Antibody Fv design against a Lactobacillaceae methyl-accepting chemotaxis protein

Target sequence (residues written without a prefix): MKKNLMMVYGQTLSRTIADTEDVQKDLEPYYTKLKTAMDADKLSDLSDADFADIQSEFQDGTDRYLSYNDKLKKLQAPARFMGKHQTLKHAYDTYANACQTMTDSLNVKEHTVDTKKFAQAEADQNEAMDRIIRLIQTIMSTNA

Starting Fv (heavy chain H: and light chain L:, each numbered sequentially): VH: QVQLQQSDAELVKPGASVKISCKASGYQNGIYLIHWVKQKPEQGLEWIGYIIIRSGETKYNEKFKGKATLTADKSSSTAYMQLNSLTSEDSAVYFCKMIFSFYWGQGTTLTVSS VL: DIVMTQSQKFMSTSLGNRVSVTCKASQNVLFGLAWFQQKPGQSPKTLIYSLTLRKSGVPDRFTGSGSGTDFTLTINNVQSEDLAEYFCQQFYSDPQTFGGGTKLEIK

Co-folded model of the target and the binder:
């Protein structure tokens, strides 16, 4: 295993996780506003601007996740991590696509959410992220 | 922008137990891996362990096994650290932090005094 | 356990200068090295992760360098707000461990 390949791999994974955490932070206030309104059955109380802002931020966040997904797909893994890296790419792909599905569940014109689609997307995101975290922790430690 | 919100400062007696909370914000993952760090004045920083909120899976620094117990409530995206059999050596600021040390909670000051 | 050593506990400098904070690991930590800043009464702030990667929002006058066991955080054009304590941390091997810190003072 070449030292440069391991360094590039580790730094790219680290950057991807840091950037993913940044997107999650940026989206949190919009997700909270939407979810609070959904749970209270008060989506109609959101202004046109609020709903449009939520959809726009969800799409921007999804686009960022999709770009990180592309980086992982192109990343060459060291031999000892090839299997774990394939599983990681799959999990991240599932996560990014679930984020797009959640974004697509919003109807800005009607101020509605396809709640079945939203709930499935949320479950898929959570399950995929659990796998991502375990894989990253395993790859980034000597216990890999 | 605060990503991790910790519970308020605690003043407790020796021999007691305390439970410190760390609430994670986020809609997709609820901040799935939380690390805990102890900071004593003049003695630096020590890693206590981590918990994966959704699974409850933990790992401990051997130094803190028996002292610290990490738990989580996935429905509220909250990690907890219970410290047992408190002594003055446990007086410190305790931080939670997200994956790979990138975001830190604001800290919880624990004072153990008679 | 991997011992992280910051040999200088205190450093003094002047505004606009370049300062280098050093950190030595007892064994190779590959890319598993981070630097963070802590001001009195505040939580730590991550500056550099995985040797050289700057956290978003951190000014580009902060740079990380080194590899293997010897690491440096360089602060160019020191500003008054850089008065803080600086720590290195390894996250390559559990238990994660921290350097003892270097307090930066401005003359």
């Amino acid at each position: 295993m070449k030292k440069n390949l391991m360094m590039v791999y580790g730094q790219t994974l680290s950057r991807t996780i840091a950037d993913t955490e940044d997107v999650q932070k940026d989206l949190e206030p919009y997700y909270t506003k939407l979810k609070t309104a959904m749970d209270a059955d008060k989506l109609s109380d959101l202004s046109d601007a609020d709903f449009a802002d939520i959809q726009s931020e969800f799409q921007d966040g999804t686009d960022r996740y999709l770009s990180y997904n592309d980086k992982l797909k192109k990343l060459q893994a060291p031999a000892r991590f090839m299997g774990k890296h394939q599983t990681l790419k799959h999990a991240y792909d599932t996560y990014a696509n679930a984020c797009q599905t959640m974004t697509d569940s919003l109807n800005v014109k009607e101020h509605t959410v396809d709640t079945k689609k939203f709930a499935q997307a949320e479950a898929d995101q959570n399950e995929a992220m659990d796998r991502i975290i375990r894989l990253i922790q395993t790859i980034m430690s000597t216990n890999a | 922008q605060v990503q991790l919100q910790q519970s308020d400062a605690e003043l407790v007696k020796p021999g007691a137990s305390v439970k410190i909370s760390c609430k994670a914000s986020g809609y997709q993952n609820g901040i799935y891996l939380i690390h805990w760090v102890k900071q004593k004045p003049e003695q630096g920083l020590e890693w206590i362990g981590y918990i994966i909120i959704r699974s409850g899976e933990t790992k401990y620094n051997e130094k803190f096994k028996g002292k610290a117990t990490l738990t989580a409530d996935k429905s509220s995206s909250t990690a907890y650290m219970q410290l047992n059999s408190l002594t003055s050596e446990d007086s410190a600021v305790y931080f939670c932090k997200m994956i790979f040390s990138f975001y830190w909670g604001q800290g919880t000051t624990l004072t153990v005094s008679s | 356990d991997i011992v992280m050593t910051q040999s200088q506990k205190f450093m003094s400098t002047s505004l606009g200068n370049r300062v280098s904070v050093t950190c030595k690991a007892s064994q190779n930590v590959l890319f598993g090295l981070a630097w963070f800043q802590q001001k009195p009464g505040q939580s730590p702030k991550t500056l550099i992760y995985s040797l050289t990667l700057r956290k978003s929002g951190v000014p580009d006058r902060f740079t990380g360098s080194g590899s293997g066991t010897d690491f440096t955080l360089t602060i160019n054009n020191v500003q008054s707000e850089d008065l803080a304590e600086y720590f290195c941390q390894q996250f390559y091997s559990d238990p994660q461990t921290f350097g003892g810190g270097t307090k930066l003072e401005i003359k």

Nothing here is measured experimentally; all structures and binding effects are computational predictions.

The first candidate carries H:R54A+H:Y103S+L:Y49E, and its predicted binding is much weaker than that of the starting parent. Alanine gives up the CDR-H2 salt bridge to D130, and serine loses H:Y103's contacts with D22 and K25. Framework residue L:Y49 lies against helical S14, R15 and A18, whereas glutamate only pairs with R15. That new salt bridge apparently cannot offset the losses.

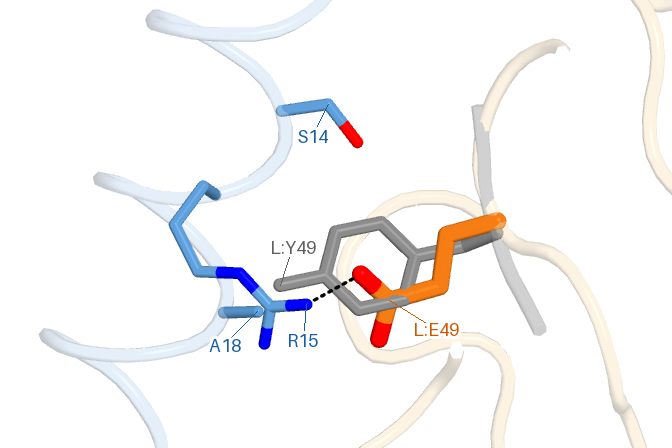
L:Y49E beside S14, R15 and A18, with the old side chain gray, the new one orange and target residues blue. Dashes in these pictures mark polar contacts in a single prediction; a bond that most other predictions lack is treated as absent in the text.

The computed verdict on L:F31G+L:L51I+L:K55D is sharply reduced binding. The complex cannot be modelled with confidence, so any explanation is tentative. Glycine removes a CDR-L1 ring that covers M7, G10 and M140, isoleucine reshapes a contact with M7, and aspartate puts a like charge where L:K55 pairs with D22.

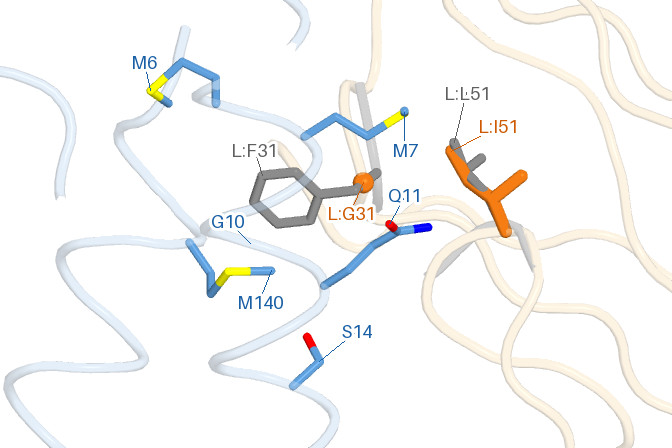
L:F31G and L:L51I with M7, G10, Q11 and M140.

The H:N29M+L:F31L+L:L53W variant is predicted to associate far less readily than the parent. Leucine at L:31 touches M6 and G10 but no longer M7 or M140, which suggests it is a poor substitute for the broad ring. Tryptophan in CDR-L2 trades Q11 for A18, and methionine in CDR-H1 reaches Q125.

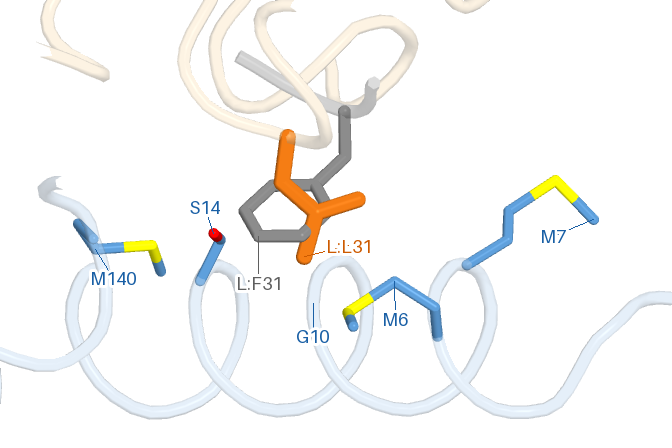
L:F31L with M6, M7, G10 and M140.

H:Q28Y+H:Y32S+L:L30F is expected to bind about as well as the parent, which stays in place. In CDR-H1, glutamine's contact with Y95 gives way to a tyrosine that rests on L27, E28, Y31 and M102 and hydrogen-bonds to Q125. The other mutated positions only graze the target, and the contacts do not explain why the added packing brings no net gain.

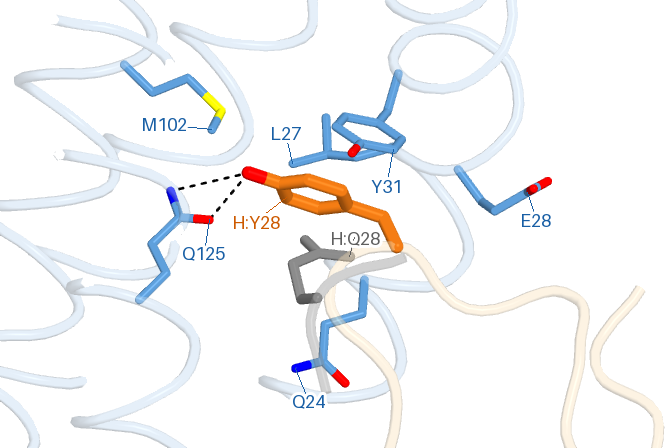
H:Q28Y with L27, E28, Y31, M102 and Q125, the old binder overlaid on the new pose.

For H:Q28F+L:T52S, the prediction is improved binding, and both mutations carry forward. The phenylalanine settles against helical Y31, E122, Q125 and N126, while neighboring H:N29 gains hydrogen bonds to Q24 and Y95. Serine keeps threonine's hydrogen bond to Q11. The better-seated CDR-H1 is a plausible cause, although neither mutation is tested alone.

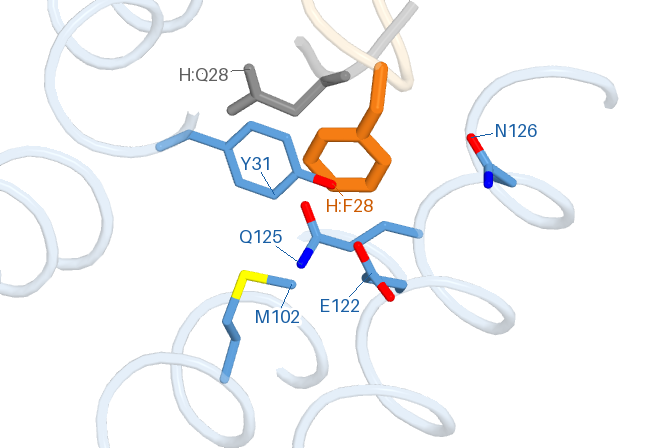
H:Q28F with Y31, E122, Q125 and N126, the old binder overlaid on the new pose.

The modelled verdict on L:K55Y+L:Y92F+L:D94L is stronger binding, making it the parent. In CDR-L3, L:F92 shifts from N143 to backbone hydrogen bonding with T142, and L:L94 also bonds to the T142 backbone, where aspartate has no lasting contact. Since these bonds use the main chain, the new side chains may help by positioning the loop. The L:K55 salt bridge to D22 disappears, so it seems dispensable in this combination.

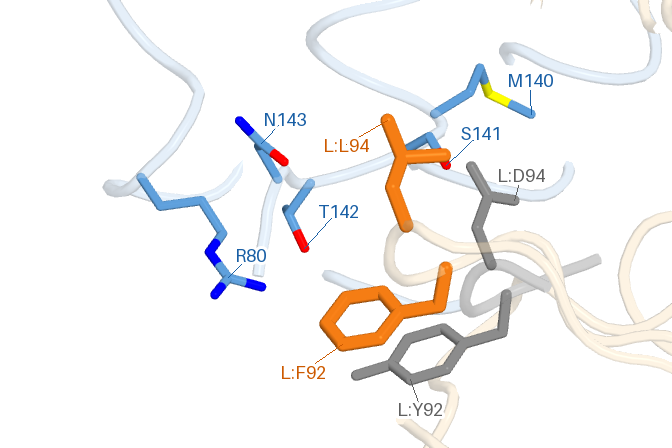
L:Y92F and L:D94L with S141, T142 and N143.

H:R54K+L:L51E+L:L94A is expected to associate much less readily than this parent. Lysine keeps the positive charge and touches D130, yet loses the salt bridge and the N126 contact, perhaps because it lacks arginine's reach and forked tip. Glutamate exchanges nonpolar packing on M7 for a hydrogen bond to Q11, and alanine loses the backbone bond to T142.

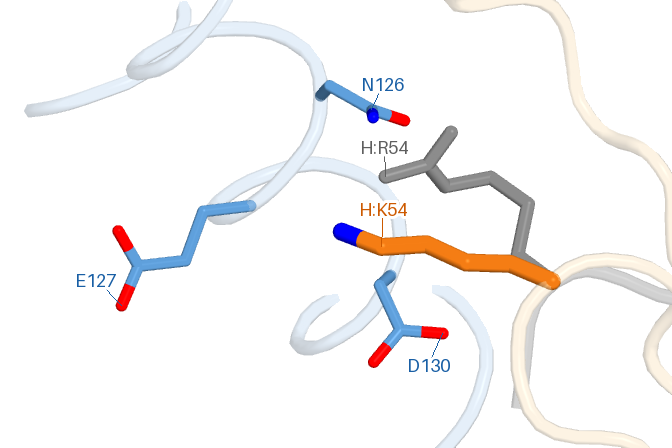
H:R54K with N126, E127 and D130.

H:Y50F+L:F31G+L:Y49F is predicted to bind less tightly than the parent. Both tyrosine replacements preserve their packing, H:F50 on Q137 and L:F49 on S14 and A18, now with R15 too. Glycine at L:31 leaves M6, G10 and M140 without their ring, which makes it the likeliest culprit, although H:Y27 also loses contacts.

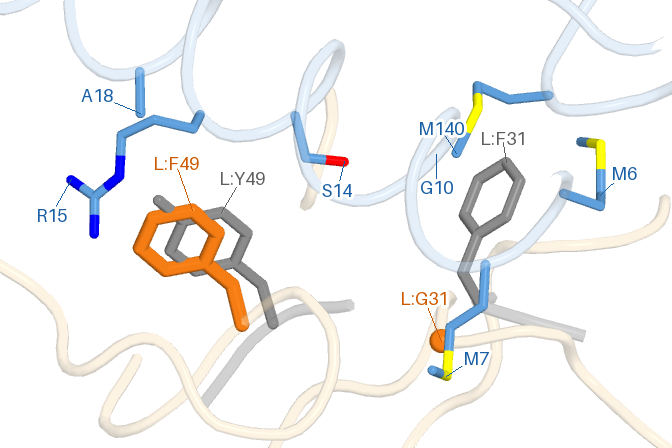
L:Y49F and L:F31G with M6, G10, S14, A18 and M140.

With H:N29L+L:R54Y+L:F91Y, predicted binding weakens relative to the parent. The amide-bearing H:N29 hydrogen-bonds to Q24, Y95 and Q125, whereas leucine merely leans on E122 and Q125, and H:Y27 slips off L27, E28 and Y31. In CDR-L3, tyrosine loses L:F91's packing on M140 and backbone bond to S141. Position L:54 only brushes R15 either way.

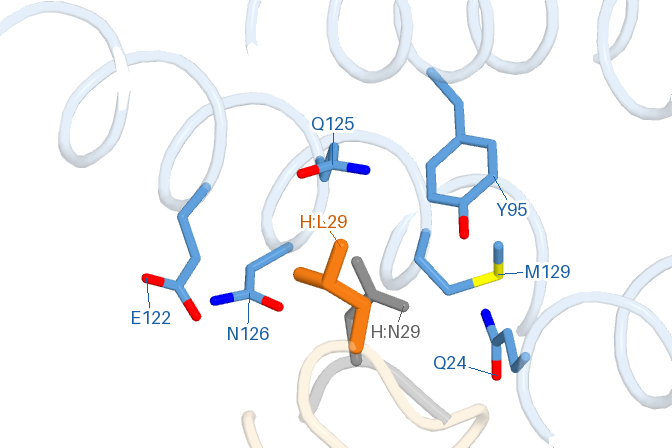
H:N29L with Q24, Y95, E122 and Q125.

The computed verdict on L:S50G+L:S52Y is a large drop in binding. In CDR-L2, glycine retains the backbone bond to Q11 but has no hydroxyl for S14. Tyrosine still bonds to Q11 and adds K3, yet contacts elsewhere vanish, including that of L:L94 with T142. The lost hydroxyl, the added bulk or both may unsettle the fit.

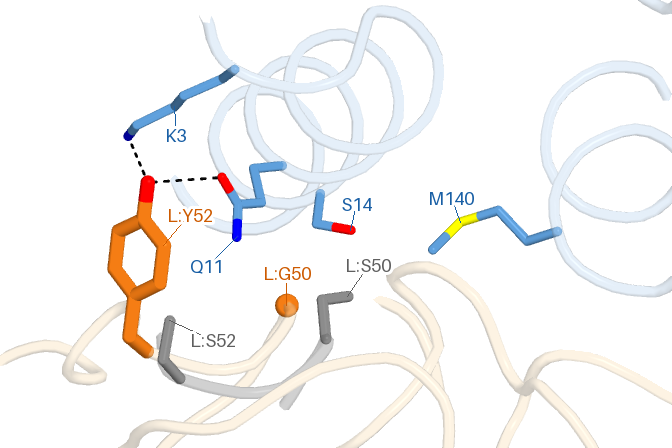
L:S50G and L:S52Y with K3, Q11 and S14.

H:Y27I+H:R54Y+L:L51F is modelled as associating less readily than the parent. H:Y27 spans helical Q24, L27, E28 and Y31, while the smaller isoleucine touches only E21 and Q24, and H:F28 loses E122 and N126. Tyrosine at H:54 keeps arginine's packing but cannot form its salt bridge. These losses probably outweigh the Q11 contact that L:F51 adds.

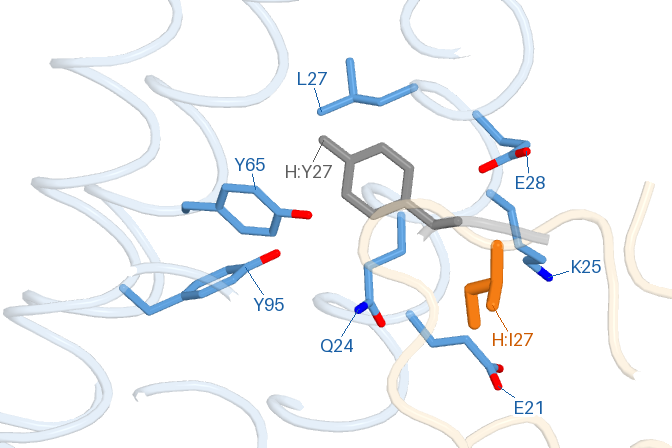
H:Y27I with E21, Q24, L27 and E28.

H:R54A+L:F31I is expected to bind far more weakly than the parent. Alanine again forfeits the D130 salt bridge. Isoleucine still reaches G10 and M140, exchanging M6 for M7 and Q11, so the damage is easier to see at H:54, though the pair cannot be separated.

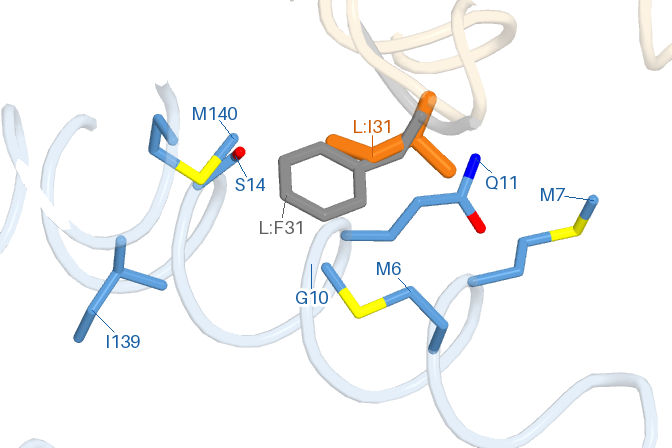
L:F31I with M6, M7, G10, Q11 and M140.

For H:N29L+H:R54H, the prediction is weaker binding than the parent's. Leucine packs against Y31, E122 and Q125 without asparagine's hydrogen bonds, and H:Y27 again leaves L27, E28 and Y31. Histidine, short and mostly neutral, touches D130 without a salt bridge. Both sites seem to need polar pairing beyond simple contact.

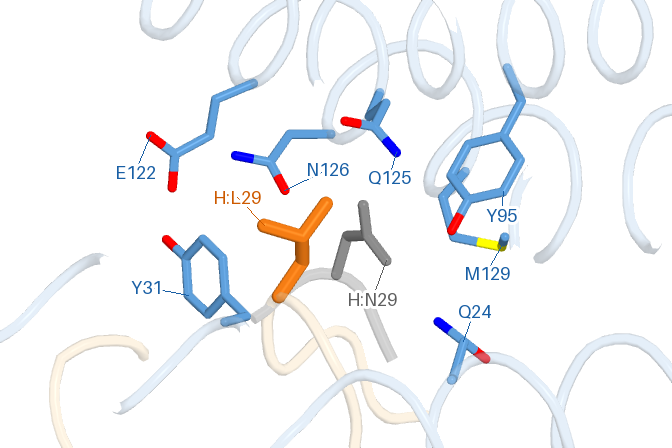
H:N29L with Q24, Y31, Y95, E122 and Q125.

The modelled verdict on H:F28R+H:R54N+L:Q96N is greatly reduced binding. Arginine at H:28 keeps only Y31 from a ring footprint that also includes M102, E122, Q125 and N126. Asparagine at H:54 hardly reaches D130. A new hydrogen bond from L:N96 in CDR-L3 to S141 apparently cannot compensate.

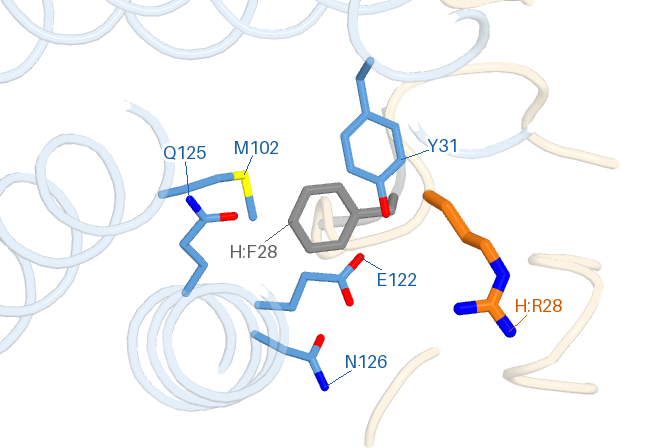
H:F28R with Y31, M102, E122, Q125 and N126.

H:F28R+L:S52T+L:L94D, which restores the starting residues at both light-chain positions, is predicted to associate less readily than the parent. Arginine again contacts only Y31, and H:N29 loses bonds to Q24 and Y95, suggesting that the ring helps seat its neighbor. Threonine keeps the Q11 bond, while aspartate loses the backbone bond to T142.

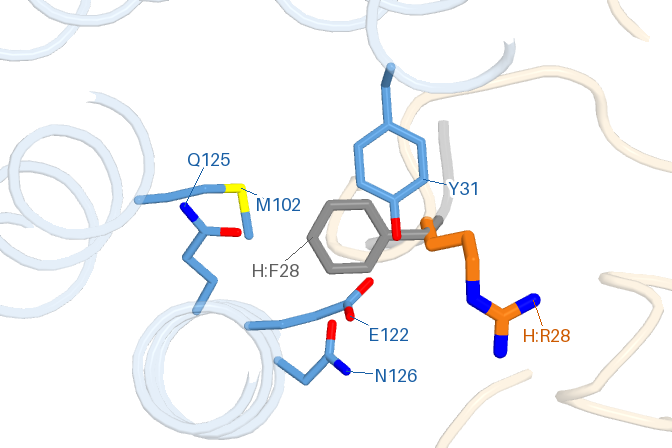
H:F28R beside Y31, M102, E122, Q125 and N126.

H:F102A+L:L30Y+L:L51V is predicted to bind more tightly than the parent, and it is carried forward. Position H:102 in CDR-H3 has no persistent contact before or after, while L:Y30 and L:V51 keep their predecessors' packing on M6 and M7. Nearby, L:F31 gains M7 and L:S50 packs against Q11, and L:L94 adds S141. A snugger light chain may account for the gain, but no single mutation can be credited.

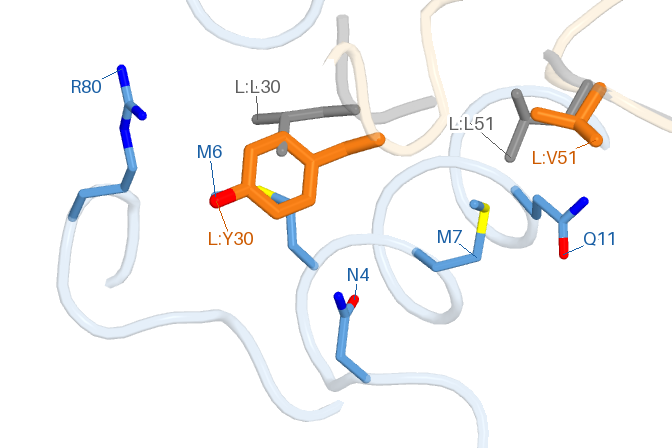
L:L30Y and L:L51V with M6, M7 and Q11.

This last candidate is the best overall, with a confidently modelled interface and much better predicted binding than the start. It carries H:Q28F+H:F102A+L:L30Y+L:L51V+L:T52S+L:K55Y+L:Y92F+L:D94L.

Final Fv: VH: QVQLQQSDAELVKPGASVKISCKASGYFNGIYLIHWVKQKPEQGLEWIGYIIIRSGETKYNEKFKGKATLTADKSSSTAYMQLNSLTSEDSAVYFCKMIFSAYWGQGTTLTVSS VL: DIVMTQSQKFMSTSLGNRVSVTCKASQNVYFGLAWFQQKPGQSPKTLIYSVSLRYSGVPDRFTGSGSGTDFTLTINNVQSEDLAEYFCQQFFSLPQTFGGGTKLEIK

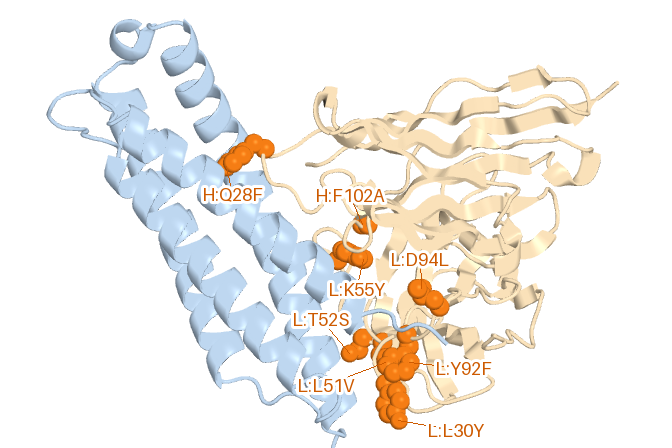
The whole final complex, with the target pale blue, the binder pale orange and side chains that differ from the start as orange spheres.

On the heavy chain, the predictions favor aromatic rings at H:27 and H:28 around Y31, followed by asparagine at H:29 to hydrogen-bond with Q24, Y95 and Q125. They favor arginine at H:54, since every replacement tried loses the D130 salt bridge and belongs to a poorer candidate. The H:E57 salt bridge to R134 and the packing of H:F100 on I17, I136 and M140 also support the modelled interface, though neither position is varied.

On the light chain, the predictions favor phenylalanine at L:31 over M6, M7, G10 and M140, an aromatic at L:49 against S14 and A18, and a compact nonpolar residue at L:51 beside M7. Small hydroxyl side chains at L:50 and L:52 suit S14 and Q11. In CDR-L3, L:F91 covers M140, while L:F92 and L:L94 accompany backbone pairing with the target's loop at T142.

The predictions argue against shrinking the rings at H:27 or L:31, putting arginine at H:28, making H:29 nonpolar, and trading established packing for a new polar contact at L:49 or L:51. Because every candidate combines mutations, these preferences are inferences, firmest where the same pattern recurs.